The starting design was a 115-residue nanobody set against thymidylate kinase from a Planctomycetota bacterium, lying across a patch of helices and the loops beside them. Its structures, and every effect on binding described here, are computer predictions, with nothing measured.

The target sequence: MAQFIVIEGIDGAGTSTQARRLAEALRDAGREVRETFEPTDGPVGLLIRSMLRKTEPPLPDPKAAKRLFARLFAADRHHHLHKPDDGVLSCLAANRDVVAARYVLSSLAYEGDDAIEQAFVLAQNAEFPTPDLTVYLDCPVSLALDRIRARGQTVELFENEAKLARVRAGYERALSGYPGVVLRLDAARAPEELTQDILSQIAR

The starting nanobody: QVQLQESGGGLVQAGGSLRLSCAASGSISGITIYTWYRQAPGKQREWVATMNSDGETQYASSVEGRFTLSRDNAKNTVYLQMNSLKPEDTAVYYCNLITWRGSYWGQGTQVTVSS

A model of the two together, with the target as the first chain:
Amino acid sequence: MAQFIVIEGIDGAGTSTQARRLAEALRDAGREVRETFEPTDGPVGLLIRSMLRKTEPPLPDPKAAKRLFARLFAADRHHHLHKPDDGVLSCLAANRDVVAARYVLSSLAYEGDDAIEQAFVLAQNAEFPTPDLTVYLDCPVSLALDRIRARGQTVELFENEAKLARVRAGYERALSGYPGVVLRLDAARAPEELTQDILSQIAR
Amino acid sequence: QVQLQESGGGLVQAGGSLRLSCAASGSISGITIYTWYRQAPGKQREWVATMNSDGETQYASSVEGRFTLSRDNAKNTVYLQMNSLKPEDTAVYYCNLITWRGSYWGQGTQVTVSS
């Protein structure tokens, strides 16, 4: 039976790396697999990326901008799920596993700063299916920063540190009592060890 | 399936107090965000106050300083303590609960504040 598997974590935790490694390992085991990510490379995902890179300016009011992002991520997710042929639901119906870097937990962690915003994000995402497995890559902020710097990103360090810490706390809040199956892994471990633990969880 | 039951409404003189309860039954886990709304006759529903699982609260400016949210996680119940009540607080008060699985509403409880 095809599985929907999501990899979550703060920026720098290795979500893209583990999604790619897991997809290759599943293919090596004879499975058909769709590796994907959010925000997607579709039209809504490209708009989100342009705003994150500041080539399309977001709204100047920070609260309005956060609401816009919450709506855009949900719209991108809706399209990602329902797109014909290579959308998540089409792949699962065709007995192809789906491995996605980021999903609903990212929206709550990044956009749910307070009770009102958490309620808004949950409402925007209420109809979306729960993955068969969510892998949470638990990454200390200092390690995430080191990994981001190694990629050559030059960003205001203290703003990035505070933002990563806030998002990490947001993940802990979102995971508390989350009804889906969660595998929490220490992101400091070797990437191949993390992949093997995920494979072991899937085999269970 | 989650069901909500509001209680604690009634008739009170201006300046008085009431405590509303919203008790949730059924399977509840994870994120639980309780919101009170109110609706006076002929008016649109108005947001009153919101509390998340961590106990963070936000209040409408019209009630801030007079209303206080609290919760008892063991009983899956949230309370709205309403002090210094005014005739304009007269409304049906509705409890909303948002979880990972959806949004749930109670039937409402009437609060009437006489002058």
């Amino acid at each position: 039976m095809a599985q929907f598997i999501v990899i979550e974590g703060i920026d720098g935790a290795g979500t893209s790396t583990q999604a790619r490694r897991l997809a290759e390992a599943l293919r090596d085991a004879g499975r058909e697999v769709r590796e994907t990510f959010e925000p997607t490379d579709g039209p809504v995902g490209l708009l989100i990326r342009s705003m994150l890179r500041k080539t399309e300016p977001p709204l100047p009011d920070p609260k309005a901008a956060k609401r816009l992002f919450a709506r855009l991520f949900a719209a991108d997710r809706h399209h990602h799920l329902h797109k014909p042929d290579d959308g998540v639901l089409s792949c699962l119906a065709a007995n192809r596993d789906v491995v996605a870097a980021r999903y609903v937990l990212s929206s709550l962690a990044y956009e749910g700063d307070d009770a009102i915003e958490q309620a808004f994000v949950l409402a925007q995402n209420a109809e979306f299916p729960t993955p068969d497995l969510t892998v949470y890559l638990d990454c200390p902020v200092s390690l995430a920063l080191d990994r981001i710097r190694a990629r050559g990103q030059t960003v205001e360090l203290f703003e990035n540190e505070a933002k990563l810490a806030r998002v990490r706390a947001g993940y802990e809040r979102a995971l508390s009592g989350y009804p889906g199956v969660v595998l929490r892994l220490d992101a400091a471990r070797a990437p191949e060890e993390l992949t093997q633990d995920i494979l072991s969880q899937i085999a269970r | 399936q989650v069901q909500l039951q509001e209680s604690g409404g009634g008739l009170v003189q201006a300046g008085g107090s009431l405590r509303l309860s919203c008790a949730a039954s059924g399977s509840i886990s994870g994120i639980t965000i309780y919101t009170w709304y109110r609706q006076a006759p002929g008016k649109q529903r108005e947001w009153v106050a919101t509390m998340n699982s961590d106990g963070e609260t936000q209040y409408a400016s019209s009630v801030e300083g007079r209303f206080t949210l609290s919760r008892d996680n063991a009983k899956n119940t949230v309370y709205l303590q309403m002090n210094s009540l005014k005739p304009e607080d007269t409304a049906v008060y509705y409890c909303n609960l948002i979880t990972w699985r959806g949004s749930y509403w109670g039937q409402g409880t009437q609060v009437t504040v006489s002058s």

Residues are numbered sequentially along each chain, not by an antibody scheme. The nanobody's CDR3 placed Trp100 among the target's Val104, Leu105, Leu108, Leu122, Ala174, Tyr178 and Pro179. Nearby, its Ile31, Ile33 and Ile98 added mostly nonpolar contacts. CDR2 met the target from Asp114 to Gln118 and at Arg173, while framework residue Trp47 leaned on the target's Ile116.

The first variant changed Gly30 to Leu in CDR1, where the glycine only brushed the target's Ser176 and Gly177. Predicted affinity fell. The variant could not be placed on the target with confidence, so any explanation is tentative, but the loop may need glycine's flexibility or lack room for a leucine.

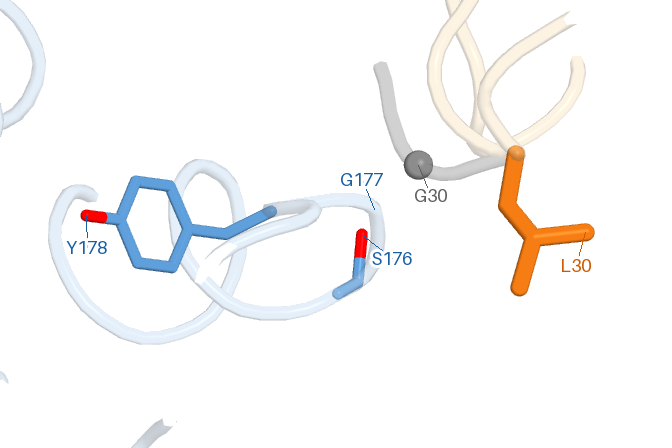
Gly30 to Leu near the target's Ser176, Gly177 and Tyr178, with the old side chain in gray, the new one in orange and target residues in blue, as in all the close-ups. Dashes in these pictures mark polar contacts in a single prediction; the text counts only contacts that most of the models share.

Next came a pair of mutations, Ile33 to Tyr in CDR1 and Ile98 to Leu in CDR3. Ile33 had rested on the target's Gln118 and Ala119, and Ile98 on its Ala119 and Leu122. The pair underperformed the starting design in silico, and no reliable binding arrangement emerged. Both mutations reshape side chains facing the same helix, and their effects cannot be separated.

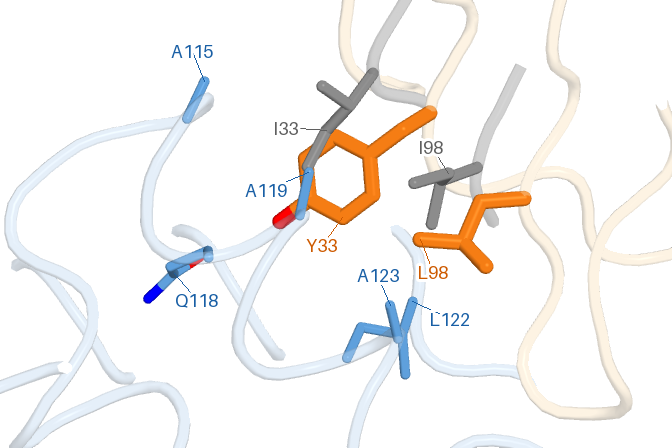
Ile33 to Tyr and Ile98 to Leu, with the target's Ala115, Gln118, Ala119, Leu122 and Ala123.

Ile33 to Leu, made alone, revisited the contact with the target's Gln118 and Ala119. This variant ranked far lower than the start, and its position on the target was uncertain. Leucine is the same size as isoleucine but branches one carbon farther from the backbone, which suggests that shape matters here as well as greasiness.

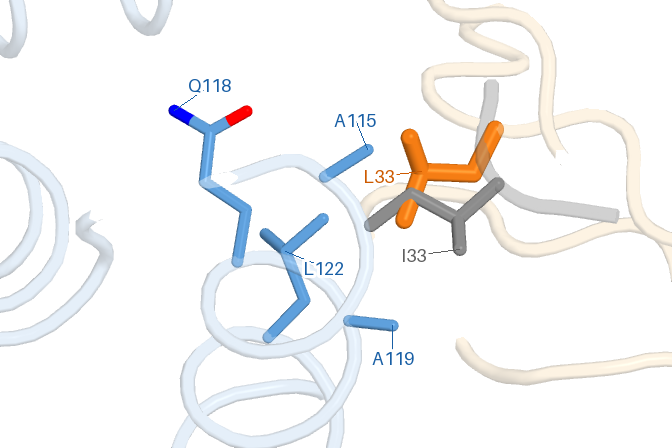
Ile33 to Leu beside the target's Ala115, Gln118, Ala119 and Leu122.

In CDR2, Gln58 to Lys replaced a residue that lay against the target's Asp114 and Ile116, hydrogen bonding to Asp114 and to the backbone of Ala115 and Ile116. The predicted effect was negative, with no dependable model of the complex. Lysine might seem a natural partner for an aspartate, but it can only donate hydrogen bonds, whereas this spot probably uses an amide's ability to accept them too.

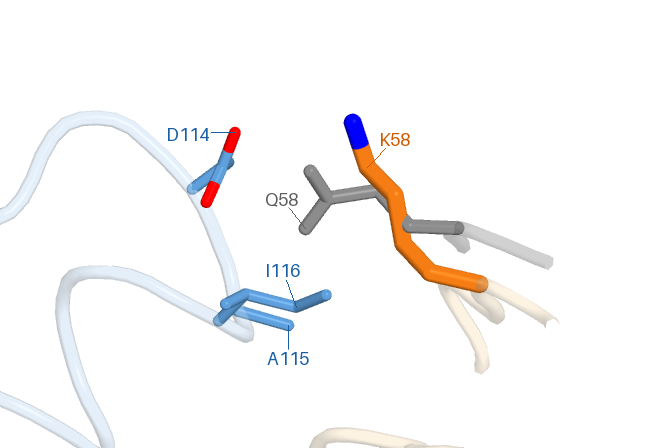
Gln58 to Lys with the target's Asp114, Ala115 and Ile116.

Asp54 to Leu, also in CDR2, changed a residue that touched the target's Arg173 and formed a salt bridge with it. Predicted affinity rose, and this variant became the running best. Leu54 lay against the target's Arg173 and Ser176, while the nanobody's Glu56 took over the salt bridge. An arginine has a nonpolar stem as well as a charged tip, and the new arrangement may have served both.

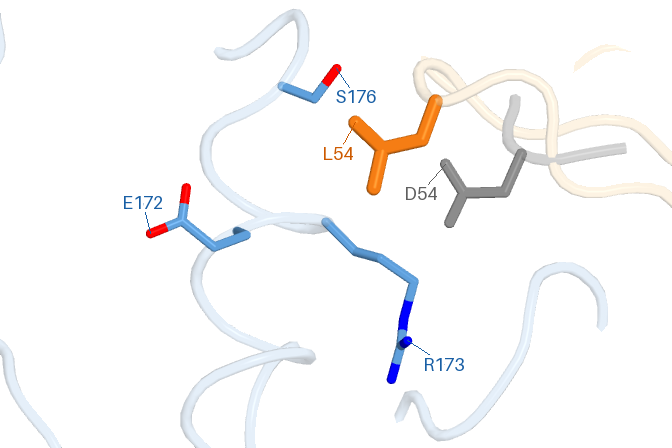
Asp54 to Leu near the target's Glu172, Arg173 and Ser176.

On that background, Thr32 to Gly in CDR1 was combined with Arg101 to Tyr in CDR3. Thr32 had no consistent contact with the target, and Arg101 only grazed its Ala126, Phe128 and Thr130. The variant ranked higher, and both mutations were carried forward. Gly32 also stayed clear of the target, while Tyr101 settled against its Pro179. The nanobody's Ile98 gained contact with the target's Ala123, though the Glu56 salt bridge disappeared. The added nonpolar contact may have helped, but neither mutation can be credited alone.

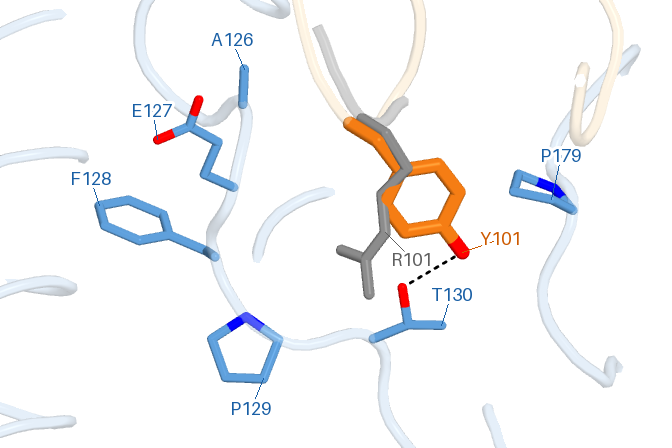
Arg101 to Tyr, with the target's Ala126 through Thr130 and Pro179.

Gly55 to Glu altered a CDR2 position with no lasting contact with the target. It outperformed the running best in silico and took its place. Glu55 made no steady contact either, but the nanobody's Glu56 regained its salt bridge with the target's Arg173, and Ile33 reached the target's Leu122. The benefit was presumably indirect, perhaps through the loop's shape or its added negative charge.

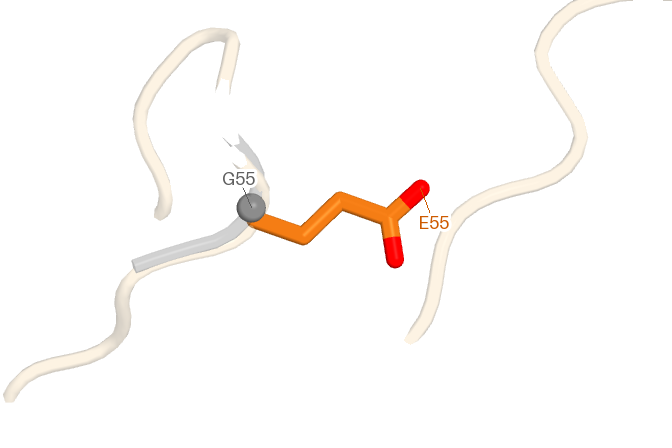
Gly55 to Glu, with no target residue close enough to be drawn.

Asn52 to Asp put a charge on a CDR2 residue that sat against the target's Ala115 and hydrogen bonded to its Gln118. The mutation was computed to be strongly unfavorable, and the complex could no longer be modelled with confidence. Aspartate keeps asparagine's shape but loses its hydrogen bond donor, and its charge may be costly to shield from water.

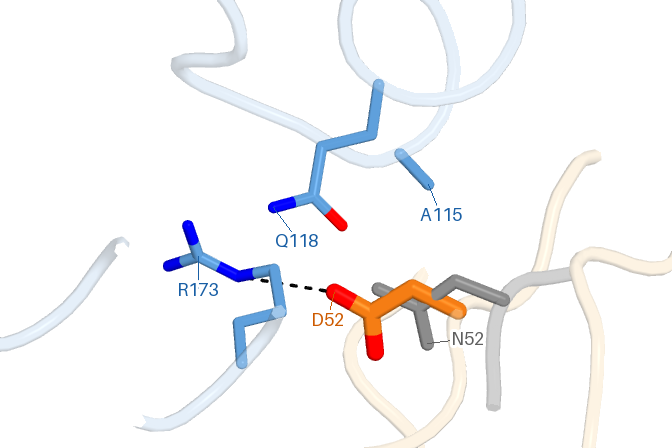
Asn52 to Asp among the target's Ala115, Gln118 and Arg173.

Gln58 to Ser shortened the side chain that hydrogen bonded to the target's Asp114 and the backbone of Ala115 and Ile116. It ranked lower than the running best. Ser58 barely reached those residues, and a backbone hydrogen bond between the nanobody's Ile31 and the target's Gly177 was also lost. Together with the lysine variant, this suggests that the position needs both glutamine's reach and its amide.

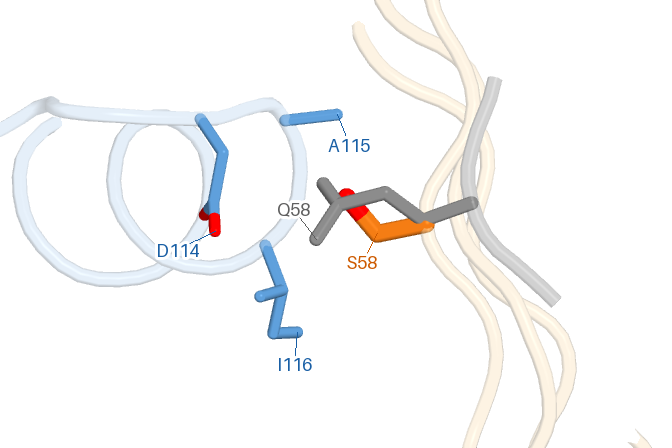
Gln58 to Ser with the target's Asp114, Ala115 and Ile116.

Ile33 to Thr was tried when the isoleucine lay against the target's Gln118, Ala119 and Leu122. Predicted affinity fell sharply. Of those contacts, Thr33 kept only Ala119. Threonine branches where isoleucine does but is shorter and more polar, so the leucine and threonine variants together point to a need for isoleucine's particular shape and nonpolar bulk.

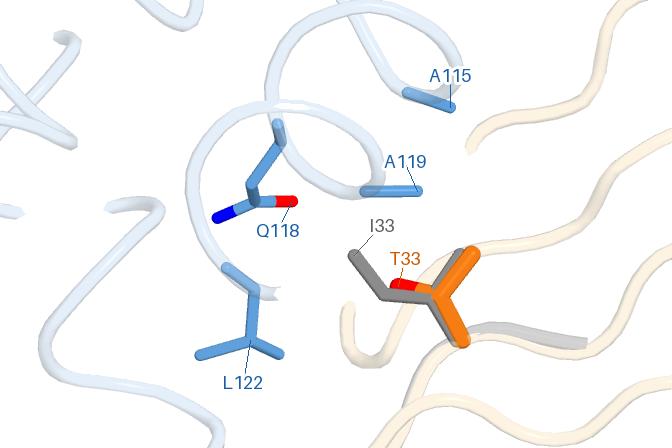
Ile33 to Thr beside the target's Ala115, Gln118, Ala119 and Leu122.

Ser53 to Arg enlarged a CDR2 residue that, in the running best, hydrogen bonded to the target's Ser176. The predicted effect was strongly negative. Arg53 kept that bond and added contact with the target's Gly177, but the nanobody lost its Glu56 salt bridge to Arg173 and a hydrogen bond that Tyr101 had been making to the target's Thr130. A long, positive side chain near the target's Arg173 may have unsettled the wider fit.

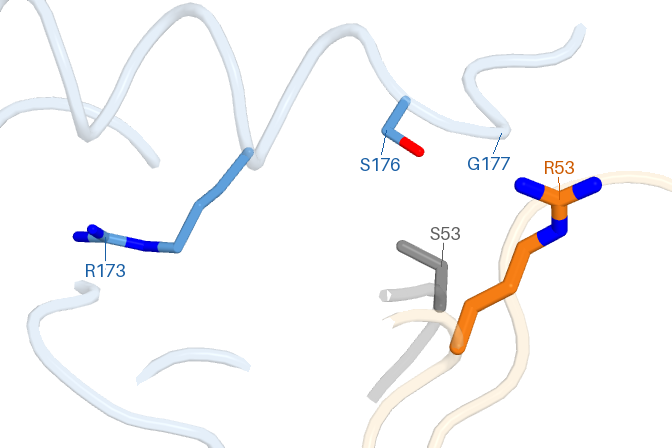
Ser53 to Arg near the target's Arg173, Ser176 and Gly177.

Asn52 to Leu offered a nonpolar side chain in place of the one touching the target's Ala115 and hydrogen bonding to Gln118. It underperformed by a wide margin in silico, yielding no trustworthy placement. Since both aspartate and leucine fared badly at a similar size, the neutral, hydrogen bonding amide is probably what suits this position.

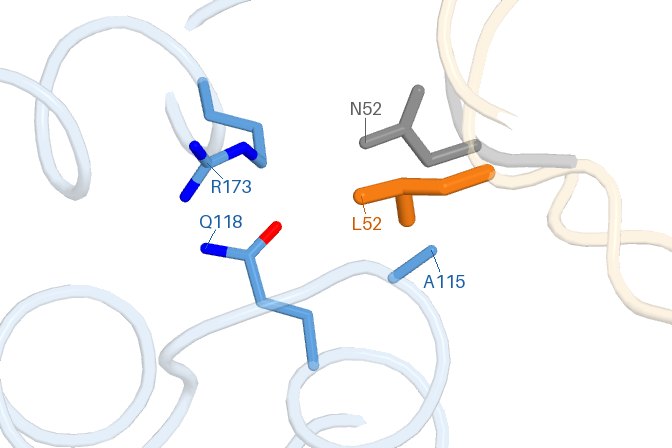
Asn52 to Leu among the target's Ala115, Gln118 and Arg173.

Glu56 to Ile took the charge off the CDR2 residue paired with the target's Arg173. This variant ranked far lower than the running best. Ile56 only skimmed the target's Ala115, which apparently did little to replace the salt bridge.

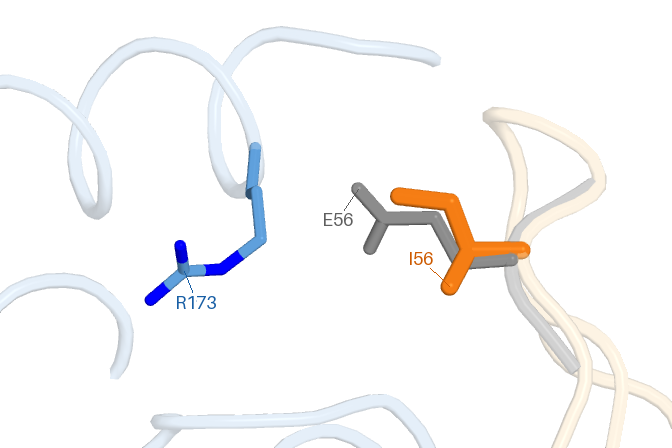
Glu56 to Ile with the target's Arg173.

Trp100 to Leu shrank the CDR3 side chain then nestled among the target's Val104, Leu105, Leu108, Leu122, Tyr178 and Pro179. Predicted affinity fell steeply. Leu100 gained a backbone hydrogen bond with the target's Glu127 but no longer reached Val104, Leu105 or Leu108. The nanobody's Ser53 and Tyr101 also lost their hydrogen bonds to the target's Ser176 and Thr130. Leucine is likely too small to fill the hydrophobic pocket that the tryptophan rings occupied.

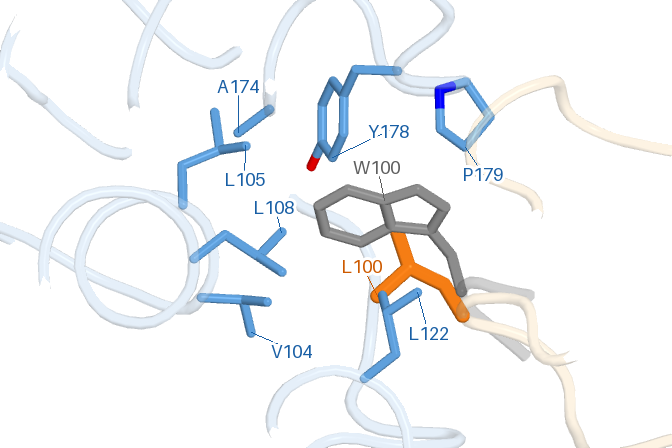
Trp100 to Leu among the target's Val104, Leu105, Leu108, Leu122, Ala174, Tyr178 and Pro179.

Glu56 to Asp kept the charge facing the target's Arg173 but on a side chain one carbon shorter. It was computed to be unfavorable, though less so than isoleucine. Asp56 made only glancing contact with the target's Ala115 and Arg173, and no salt bridge. The position seems to need both a negative charge and the length to deliver it.

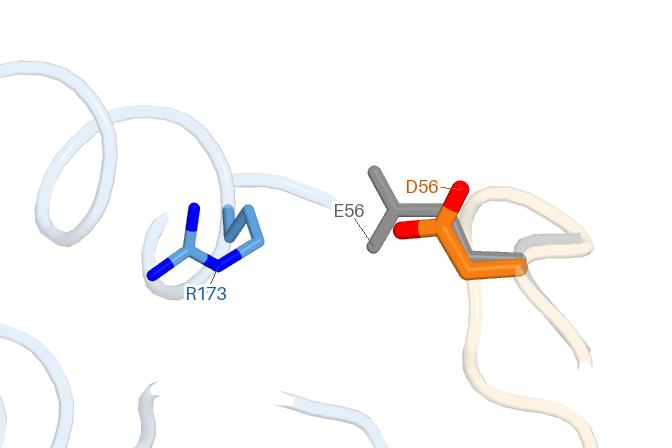
Glu56 to Asp with the target's Arg173.

Tyr101 to Thr replaced the CDR3 ring that lay on the target's Pro179 and hydrogen bonded to its Thr130. The variant ranked higher and became the running best. Thr101 only lightly touched the target's Ala126, and the nanobody's Ile33 lost contact with the target's Leu122. The contacts do not explain this gain, though it suggests that the tyrosine's interactions were dispensable.

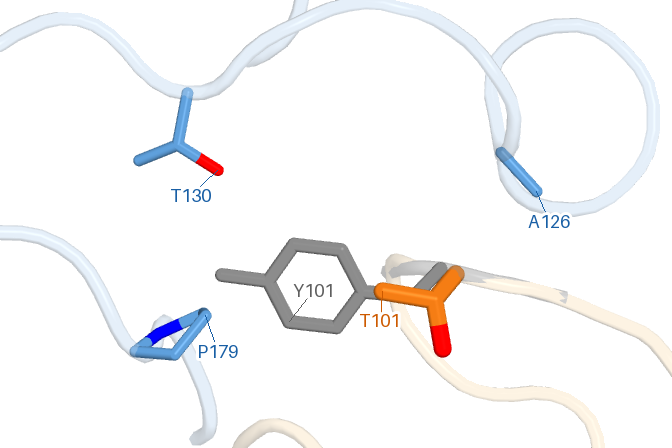
Tyr101 to Thr near the target's Ala126, Thr130 and Pro179.

That variant was the best overall, ranking far higher than the start, with a confidently predicted interface. Relative to the starting nanobody, it carried Thr32 to Gly, Asp54 to Leu, Gly55 to Glu and Arg101 to Thr.

The final sequence: QVQLQESGGGLVQAGGSLRLSCAASGSISGIGIYTWYRQAPGKQREWVATMNSLEETQYASSVEGRFTLSRDNAKNTVYLQMNSLKPEDTAVYYCNLITWTGSYWGQGTQVTVSS

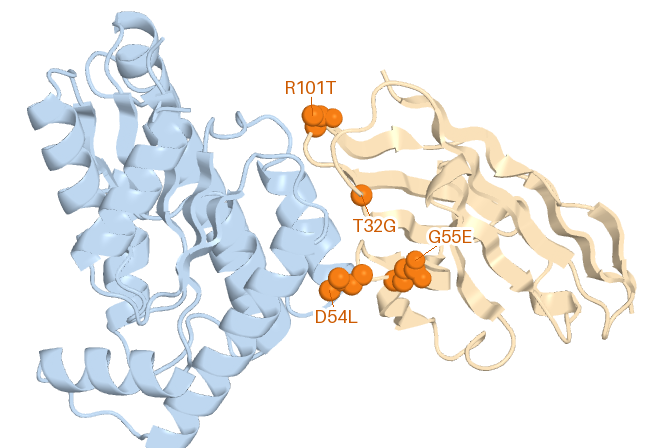
The whole final complex, with the target in pale blue, the nanobody in pale orange and the side chains that differ from the start as orange spheres.

For this target, the predictions favor a large aromatic side chain at nanobody position 100, where tryptophan filled the pocket formed by the target's Val104, Leu105, Leu108, Leu122, Tyr178 and Pro179. Beside it, they favor isoleucine at position 33, against the target's Gln118 and Ala119. The nanobody's Ile31, Trp47, Thr50 and Ile98 also contributed contacts, though none was tested alone.

In CDR2, the predictions favor neutral amides: Asn52 for the target's Gln118, and Gln58 for its Asp114 and the adjoining backbone. Around the target's Arg173 and Ser176, they favor a small, polar Ser53, a nonpolar Leu54 and a Glu56 long enough to form the salt bridge. At the margins, the nanobody's Glu55 and Thr101 were preferred despite little or no direct contact.

The predictions argue against shrinking Trp100, reshaping Ile33, replacing either amide, shortening or neutralizing Glu56, and adding bulk at nanobody positions 30 or 53. Even swaps as mild as isoleucine to leucine or asparagine to aspartate were computed to be costly at the heart of this interface, while the predicted gains came from its edges.